# Designing a minibinder for a Corynebacterium sensory transduction regulator

Target, the sensory transduction regulator: MSTNPTPVTFDRVEAVMATREITLVRDEAREIAQANLNGYTVIFAILGSVLVVRADAATDIPSDDANATLYLAANQVNSTSFGARAVIVNKAENLIVRTERELPIAAGLNDEQLSHTLQSAVDAVLAAQDGLVAVVEQLDQLMEGND

Starting binder: SYSKLDEKLIDELMEKQGFDYQGRIQLKKLFKSNKINVKTAMKIIALLGGNFSEEEAEKIAEEFYKKN

Here is the predicted structure of the unmutated complex.
Amino acid sequence: MSTNPTPVTFDRVEAVMATREITLVRDEAREIAQANLNGYTVIFAILGSVLVVRADAATDIPSDDANATLYLAANQVNSTSFGARAVIVNKAENLIVRTERELPIAAGLNDEQLSHTLQSAVDAVLAAQDGLVAVVEQLDQLMEGND
Amino acid sequence: SYSKLDEKLIDELMEKQGFDYQGRIQLKKLFKSNKINVKTAMKIIALLGGNFSEEEAEKIAEEFYKKN
Repeated sequence: MSTNPTPVTFDRVEAVMATREITLVRDEAREIAQANLNGYTVIFAILGSVLVVRADAATDIPSDDANATLYLAANQVNSTSFGARAVIVNKAENLIVRTERELPIAAGLNDEQLSHTLQSAVDAVLAAQDGLVAVVEQLDQLMEGND
Repeated sequence: SYSKLDEKLIDELMEKQGFDYQGRIQLKKLFKSNKINVKTAMKIIALLGGNFSEEEAEKIAEEFYKKN
């Protein structure tokens, strides 16, 4: 295990995730690595000096649906979450719930730093997805009692 | 049609809860589209904010309606 910061690469990201028994699959055309974790697509992208960890959840809600509940839930997650940003992506046929964390990597990370950083980022984007689902369920319950 | 007085109450409650701009827009969309009534809006505001409970929201609303 190296104590000196070195450049963050896909090979190093894959190796760290493998120590957690998570096998990443490279998508060379998109320049990402990904896995399905807890039913979410988790994507790792290296964009120059930034590593992006992102979880996407597809919905059955058409993108032209004025679904204020989903946007309100995303806003609530952003107001209460410290580790990931939630956004509703409306560029596809259906709405996508996206949670993500951006990690500065310009100075490099040593192996211990990379391991902790990746674990924290994955946990945060997944927790934010679960948190958003919980808020939607609470809002739906209140709206069902609307009289 | 919805009441302008009820809308003012909802605005005041969201302000007191510290709702940001996006939260206020989305909740008002639900209210103005008649998907929720004022009572449901108050419950949602109490649920999503951290400064007061549903009981406190009801007390704020009672005082608001007495003054207006």

All structures and outcomes described here are computed predictions, unverified by experiment.

## Trial 1: N37Q/L47I

N37Q/L47I is predicted to render the binder far less potent than the reference, meaning the best design so far, here the starting one. Binder loop residue Asn37 hydrogen-bonds to the target's Asn146 and the backbone of Asp147; the longer Gln37 loses the second bond. In binder helix 3, Leu47 packs against target Gln138 and Leu142, whereas Ile47 reaches only Leu142. Bonds to target Asn75 and Gln76 also disappear. Both mutations are discarded.

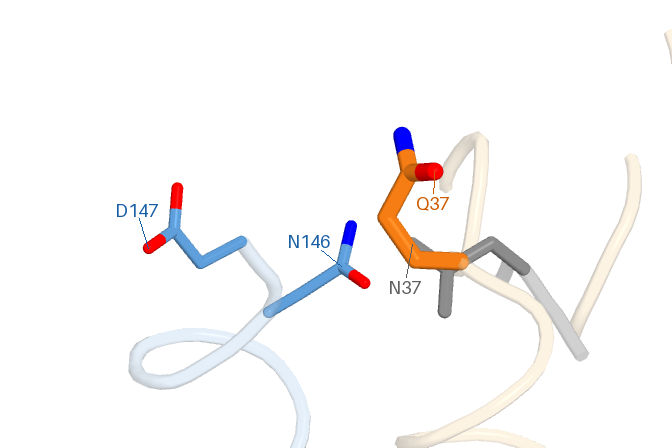
N37Q beside target Asn146 and Asp147, with the old side chain gray, the new one orange and target residues blue. In every panel, a dashed line is a polar contact in that particular model; a bond that most other predictions lack is treated as absent in the text.

## Trial 2: S33Q/L47Y

The predicted affinity of S33Q/L47Y is higher than that of the reference. Tyr47 keeps leucine's contacts and adds target Leu139, plausibly because its broad ring covers more of this nonpolar helix face. In binder helix 2, Ser33 has no steady partner, while Gln33 grazes target Ala66. Their separate contributions are unknown, and both are carried forward.

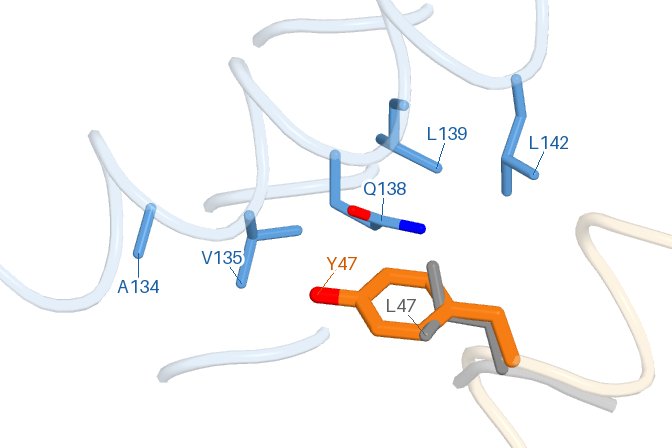
L47Y with target Gln138, Leu139 and Leu142.

## Trial 3: Q22A/I36Y

For Q22A/I36Y, modelled binding is far worse than for the reference. In the reference, binder Gln22 in helix 2 only brushes target Asn75, and loop residue Ile36 rests on target Met143. The variant cannot be placed reliably, so its contacts are unknown. Tyrosine may be too bulky for the loop position. Neither mutation is kept.

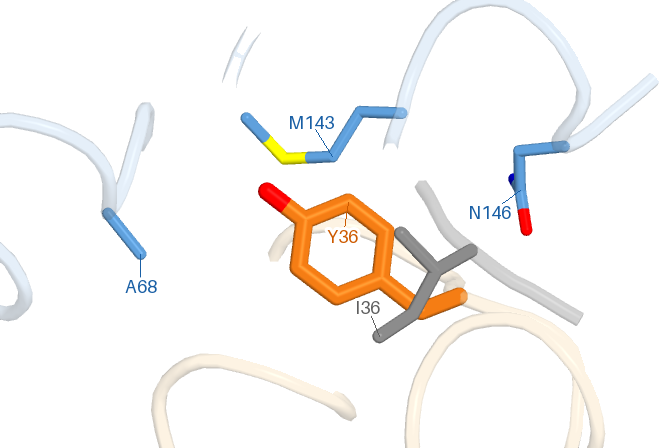
I36Y near target Ala68, Met143 and Asn146.

## Trial 4: Q22H/L48Q

Carrying Q22H/L48Q, the binder is expected to engage the target much less readily. Leu48, in binder helix 3, packs against target Gln76 and Leu139 and bonds to Gln76 through its backbone. No dependable complex emerges for the variant. A polar amide would suit Leu139 poorly, although histidine at the marginal position 22 may also contribute. The reference stands.

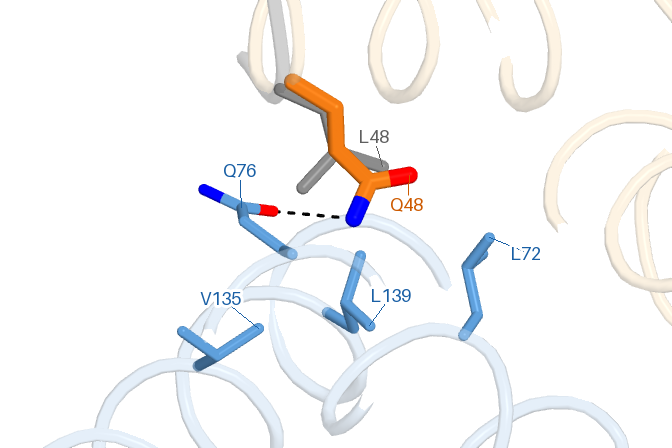
L48Q among target Leu72, Gln76, Val135 and Leu139.

## Trial 5: I44V/Y47I

The binder with I44V/Y47I should, by prediction, bind far less avidly than the reference. Binder Ile44 and Tyr47, a turn apart in helix 3, both cover target Leu139 and Leu142. Shrinking them together may leave these leucines poorly covered, but the variant's binding mode is too uncertain to confirm this. The pair is dropped.

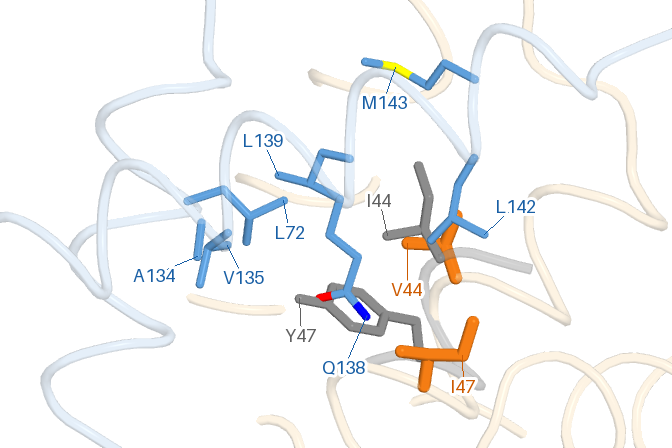
Y47I and I44V facing target Gln138, Leu139 and Leu142.

## Trial 6: Q26L/L30F

Q26L/L30F makes the binder more potent in the model. Both positions lie in binder helix 2. Leu26 retains glutamine's contacts with target Tyr71 and Leu72 and trades Ala68 for Asn75. Leu30 touches target Ala68 and Met143, whereas Phe30 spans Thr69, Leu72, Leu139 and Met143, bridging two helical stretches of the target.

Binder Gln33 also gains hydrogen bonds to the backbone of target Ala66 and Ala68. These gains seem to outweigh a lost bond to target Asn75 and reduced helix 3 packing on Leu139. The variant becomes the reference.

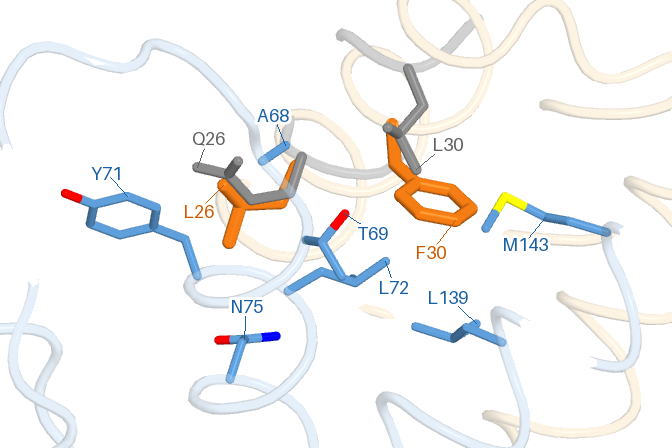
L30F and Q26L with target Thr69, Tyr71, Leu72, Asn75, Leu139 and Met143.

## Trial 7: L27Y/N37D

The computed affinity of L27Y/N37D falls far below that of the reference. Leu27, in binder helix 2, lies against target Leu72, and binder Asn37 bonds to target Asn146. The variant finds no reliable position. Tyrosine may crowd the site, or aspartate may be repelled by the target's nearby Asp147. Both are set aside.

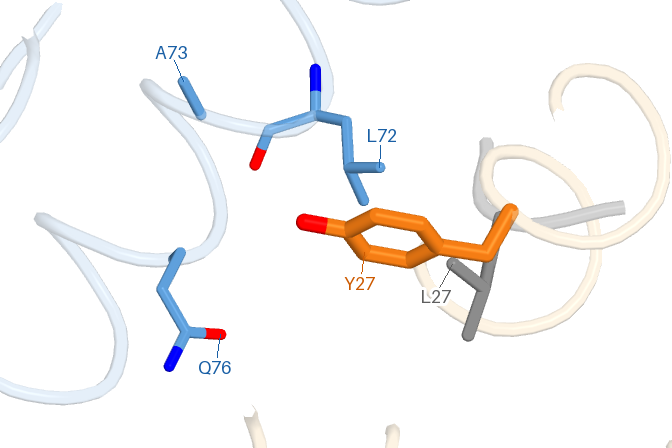
L27Y, laid onto the earlier design's pose, near target Leu72, Ala73 and Gln76.

## Trial 8: I44V/Y47L

Predicted binding for I44V/Y47L is about equivalent to the reference. Binder Val44 still meets target Leu139 and Leu142, and Leu47 meets Gln138 and Leu142, as Tyr47 does in this reference. Smaller side chains can therefore serve here. The contrast with trial 5 may reflect leucine fitting better than isoleucine, which branches close to the backbone, or support from the altered helix 2. The reference is unchanged.

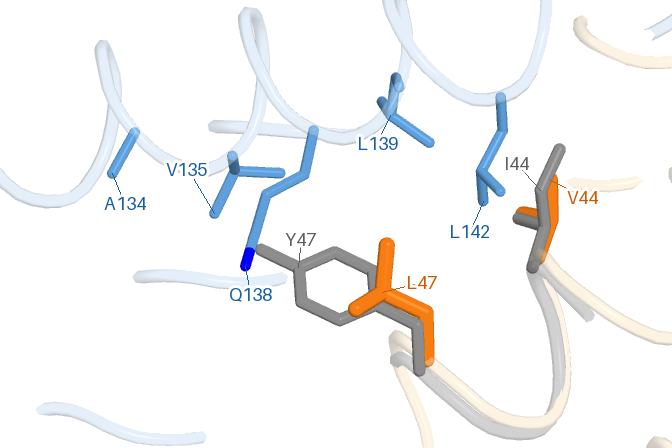
Y47L and I44V opposite target Gln138, Leu139 and Leu142.

## Trial 9: L27I/N34K

With L27I/N34K, the binder is predicted to bind more readily. The mutated helix 2 positions do little to explain why: Ile27 has less contact with target Leu72 than leucine does, and Lys34 packs on target Met143 as asparagine does. Elsewhere, binder Phe30 and Gln33 gain packing on target Ala68, and Tyr47 regains Leu139, while a few other contacts lapse. The binder may simply sit better. Both mutations enter the reference.

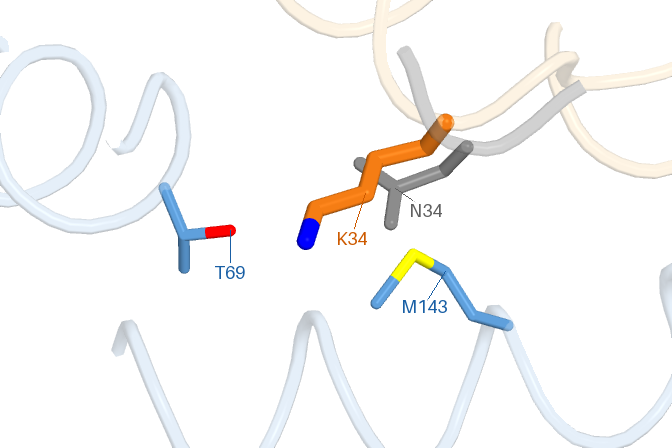
N34K beside target Thr69 and Met143.

## Trial 10: Q33S/Y47L

The binder with Q33S/Y47L is expected to bind much less avidly than the reference. Binder Gln33 packs on target Ala68 and bonds to its backbone, but the shorter serine only skims Ala66 and Ala68. Leu47 loses target Leu139. Since trial 8 tolerates Leu47, the lost glutamine is the likelier cause, though the backgrounds differ. Gln33 and Tyr47 stay.

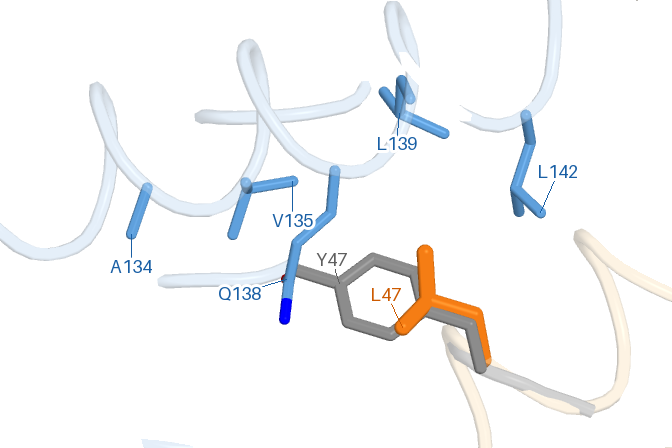
Y47L against target Gln138, Leu139 and Leu142.

## Trial 11: I27L/K34R

I27L/K34R leaves the binder far less potent in the prediction. Locally it looks attractive: binder Leu27 restores packing on target Leu72, and Arg34 keeps Met143 while adding a hydrogen bond to Thr69. However, binder Phe30 and Tyr47 both lose target Leu139, and Gln33 loses its packing on Ala68. The new contacts may come at the expense of the overall fit. Neither mutation is retained.

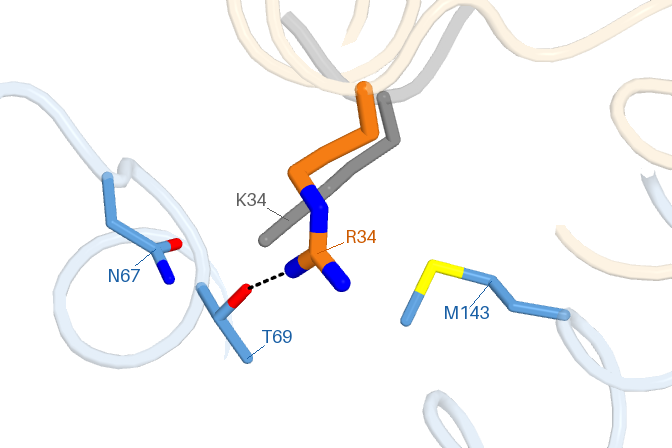
K34R near target Asn67, Thr69 and Met143.

## Trial 12: F30G/K34E

The F30G/K34E variant's modelled affinity is much lower than that of the reference. Without a side chain, binder Gly30 abandons the ring's broad contact patch and only grazes target Ala68; glycine also tends to destabilize helices. Glu34 keeps target Met143 and bonds to the backbone of Ala68, but binder Gln33 loses its own bond there. The missing ring probably dominates, although the charge reversal is not tested alone. The pair is rejected.

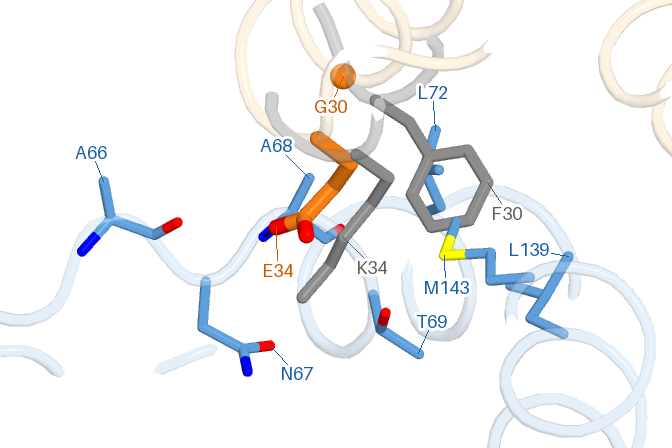
K34E and F30G with target Ala68, Thr69, Leu72, Leu139 and Met143.

## Trial 13: F30Y/I36Q

For F30Y/I36Q, the predicted result is far worse binding. Binder Tyr30 retains all of phenylalanine's partners except target Ala68, and Gln36 still touches Met143. Yet both mutations bring polar groups onto a largely nonpolar surface, where burying them may be costly. Binder Lys35 and Asn37 also lose their backbone bonds to target Asn146. The reference is kept.

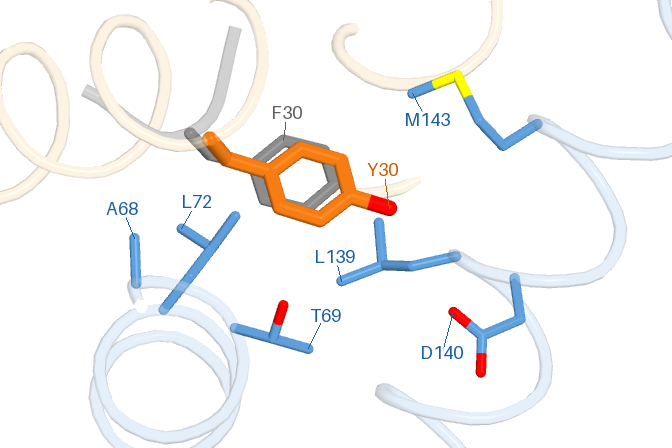
F30Y among target Thr69, Leu72, Leu139, Asp140 and Met143.

## Trial 14: I27L/F30L

Bearing I27L/F30L, the binder is computed to bind much less readily. Binder Leu27 touches target Leu72 as lightly as isoleucine does, while Leu30 keeps only Ala68, giving up Thr69, Leu72, Leu139 and Met143. This suggests that position 30 needs reach as well as hydrophobicity, although Leu27 may share the blame. Both are discarded.

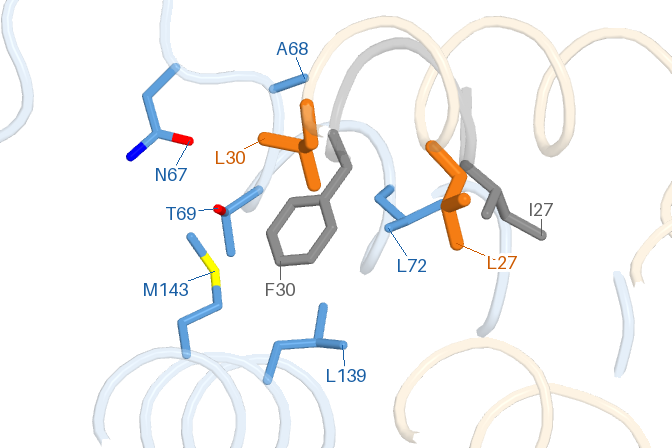
F30L and I27L with target Ala68, Thr69, Leu72, Leu139 and Met143.

## Trial 15: K35N/I36K

The binder with K35N/I36K should bind less avidly than the reference, according to the model. In the binder loop, Asn35 touches target Met143 but lacks the backbone bond that Lys35 makes to Asn146. The charged Lys36 has no stable partner, whereas isoleucine rests on Met143. Binder Asn37 also loses both bonds to Asn146, suggesting a displaced loop. Neither mutation advances.

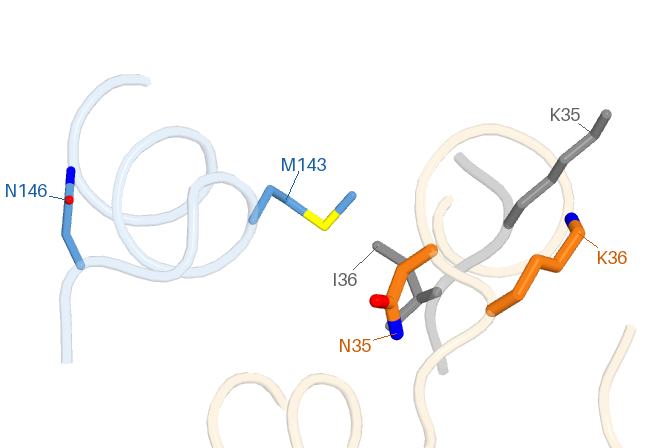
K35N and I36K near target Met143 and Asn146.

## Trial 16: F30V/I36H

F30V/I36H is predicted to render the binder far less potent. The small Val30 reaches target Ala68 and Leu72 but not Thr69, Leu139 or Met143. Binder His36 still contacts Met143, yet Lys35 and Asn37 lose their backbone bonds to target Asn146, as in trials 13 and 15. Ile36 may therefore help position the loop. The reference remains.

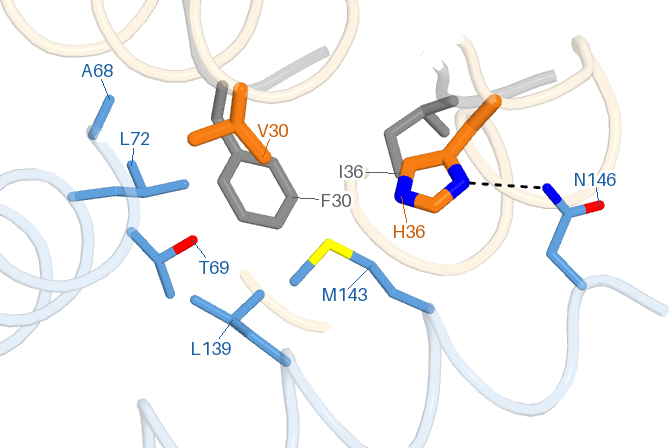
F30V and I36H with target Ala68, Leu72, Met143 and Asn146.

## Trial 17: G23K/N37S

The predicted affinity of G23K/N37S is about the same as that of the reference. Binder Ser37 reproduces both of asparagine's bonds to target Asn146. In binder helix 2, Gly23 only brushes target Asn75, while Lys23 packs against it and bonds to Gln76 and Ser79. These additions bring no clear net gain, perhaps because fixing a flexible lysine in place has a cost. The pair is not adopted.

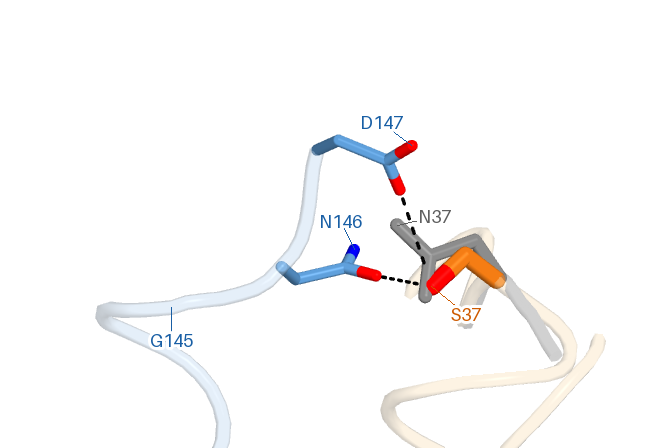
N37S beside target Gly145, Asn146 and Asp147.

## The final design: Q26L/L27I/L30F/S33Q/N34K/L47Y

The best design is the variant from trial 9, which is predicted to bind far better than the starting binder.

Final binder: SYSKLDEKLIDELMEKQGFDYQGRILIKKFFKQKKINVKTAMKIIAYLGGNFSEEEAEKIAEEFYKKN

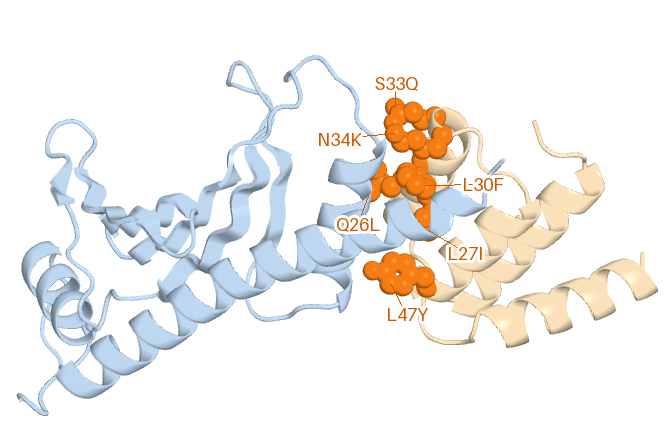
The final complex, with the target pale blue, the binder pale orange and side chains that differ from the start as orange spheres.

## What the target wants

The predictions favor nonpolar cover over the target's Leu72, Leu139, Leu142 and Met143. Binder Phe30 is central, and every variant that replaces it fares much worse, though always alongside a second mutation. In binder helix 3, the model favors Leu48, isoleucine or valine at 44, and tyrosine at 47, where leucine sometimes suffices. Leu26, Ile27 and Lys34 complete the preferred helix 2 face, although their individual effects are unresolved.

Around this core, the predictions favor Gln33 reaching the backbone of target Ala68, and a binder loop bonded to target Asn146, with isoleucine at 36 and a short, neutral polar residue, asparagine or serine, at 37. They disfavor smaller or more polar residues at 30, polar or bulky ones at 36, isoleucine at 47 and glutamine at 48. Extra hydrogen bonds at the edge offer no predicted benefit when the core packing is lost.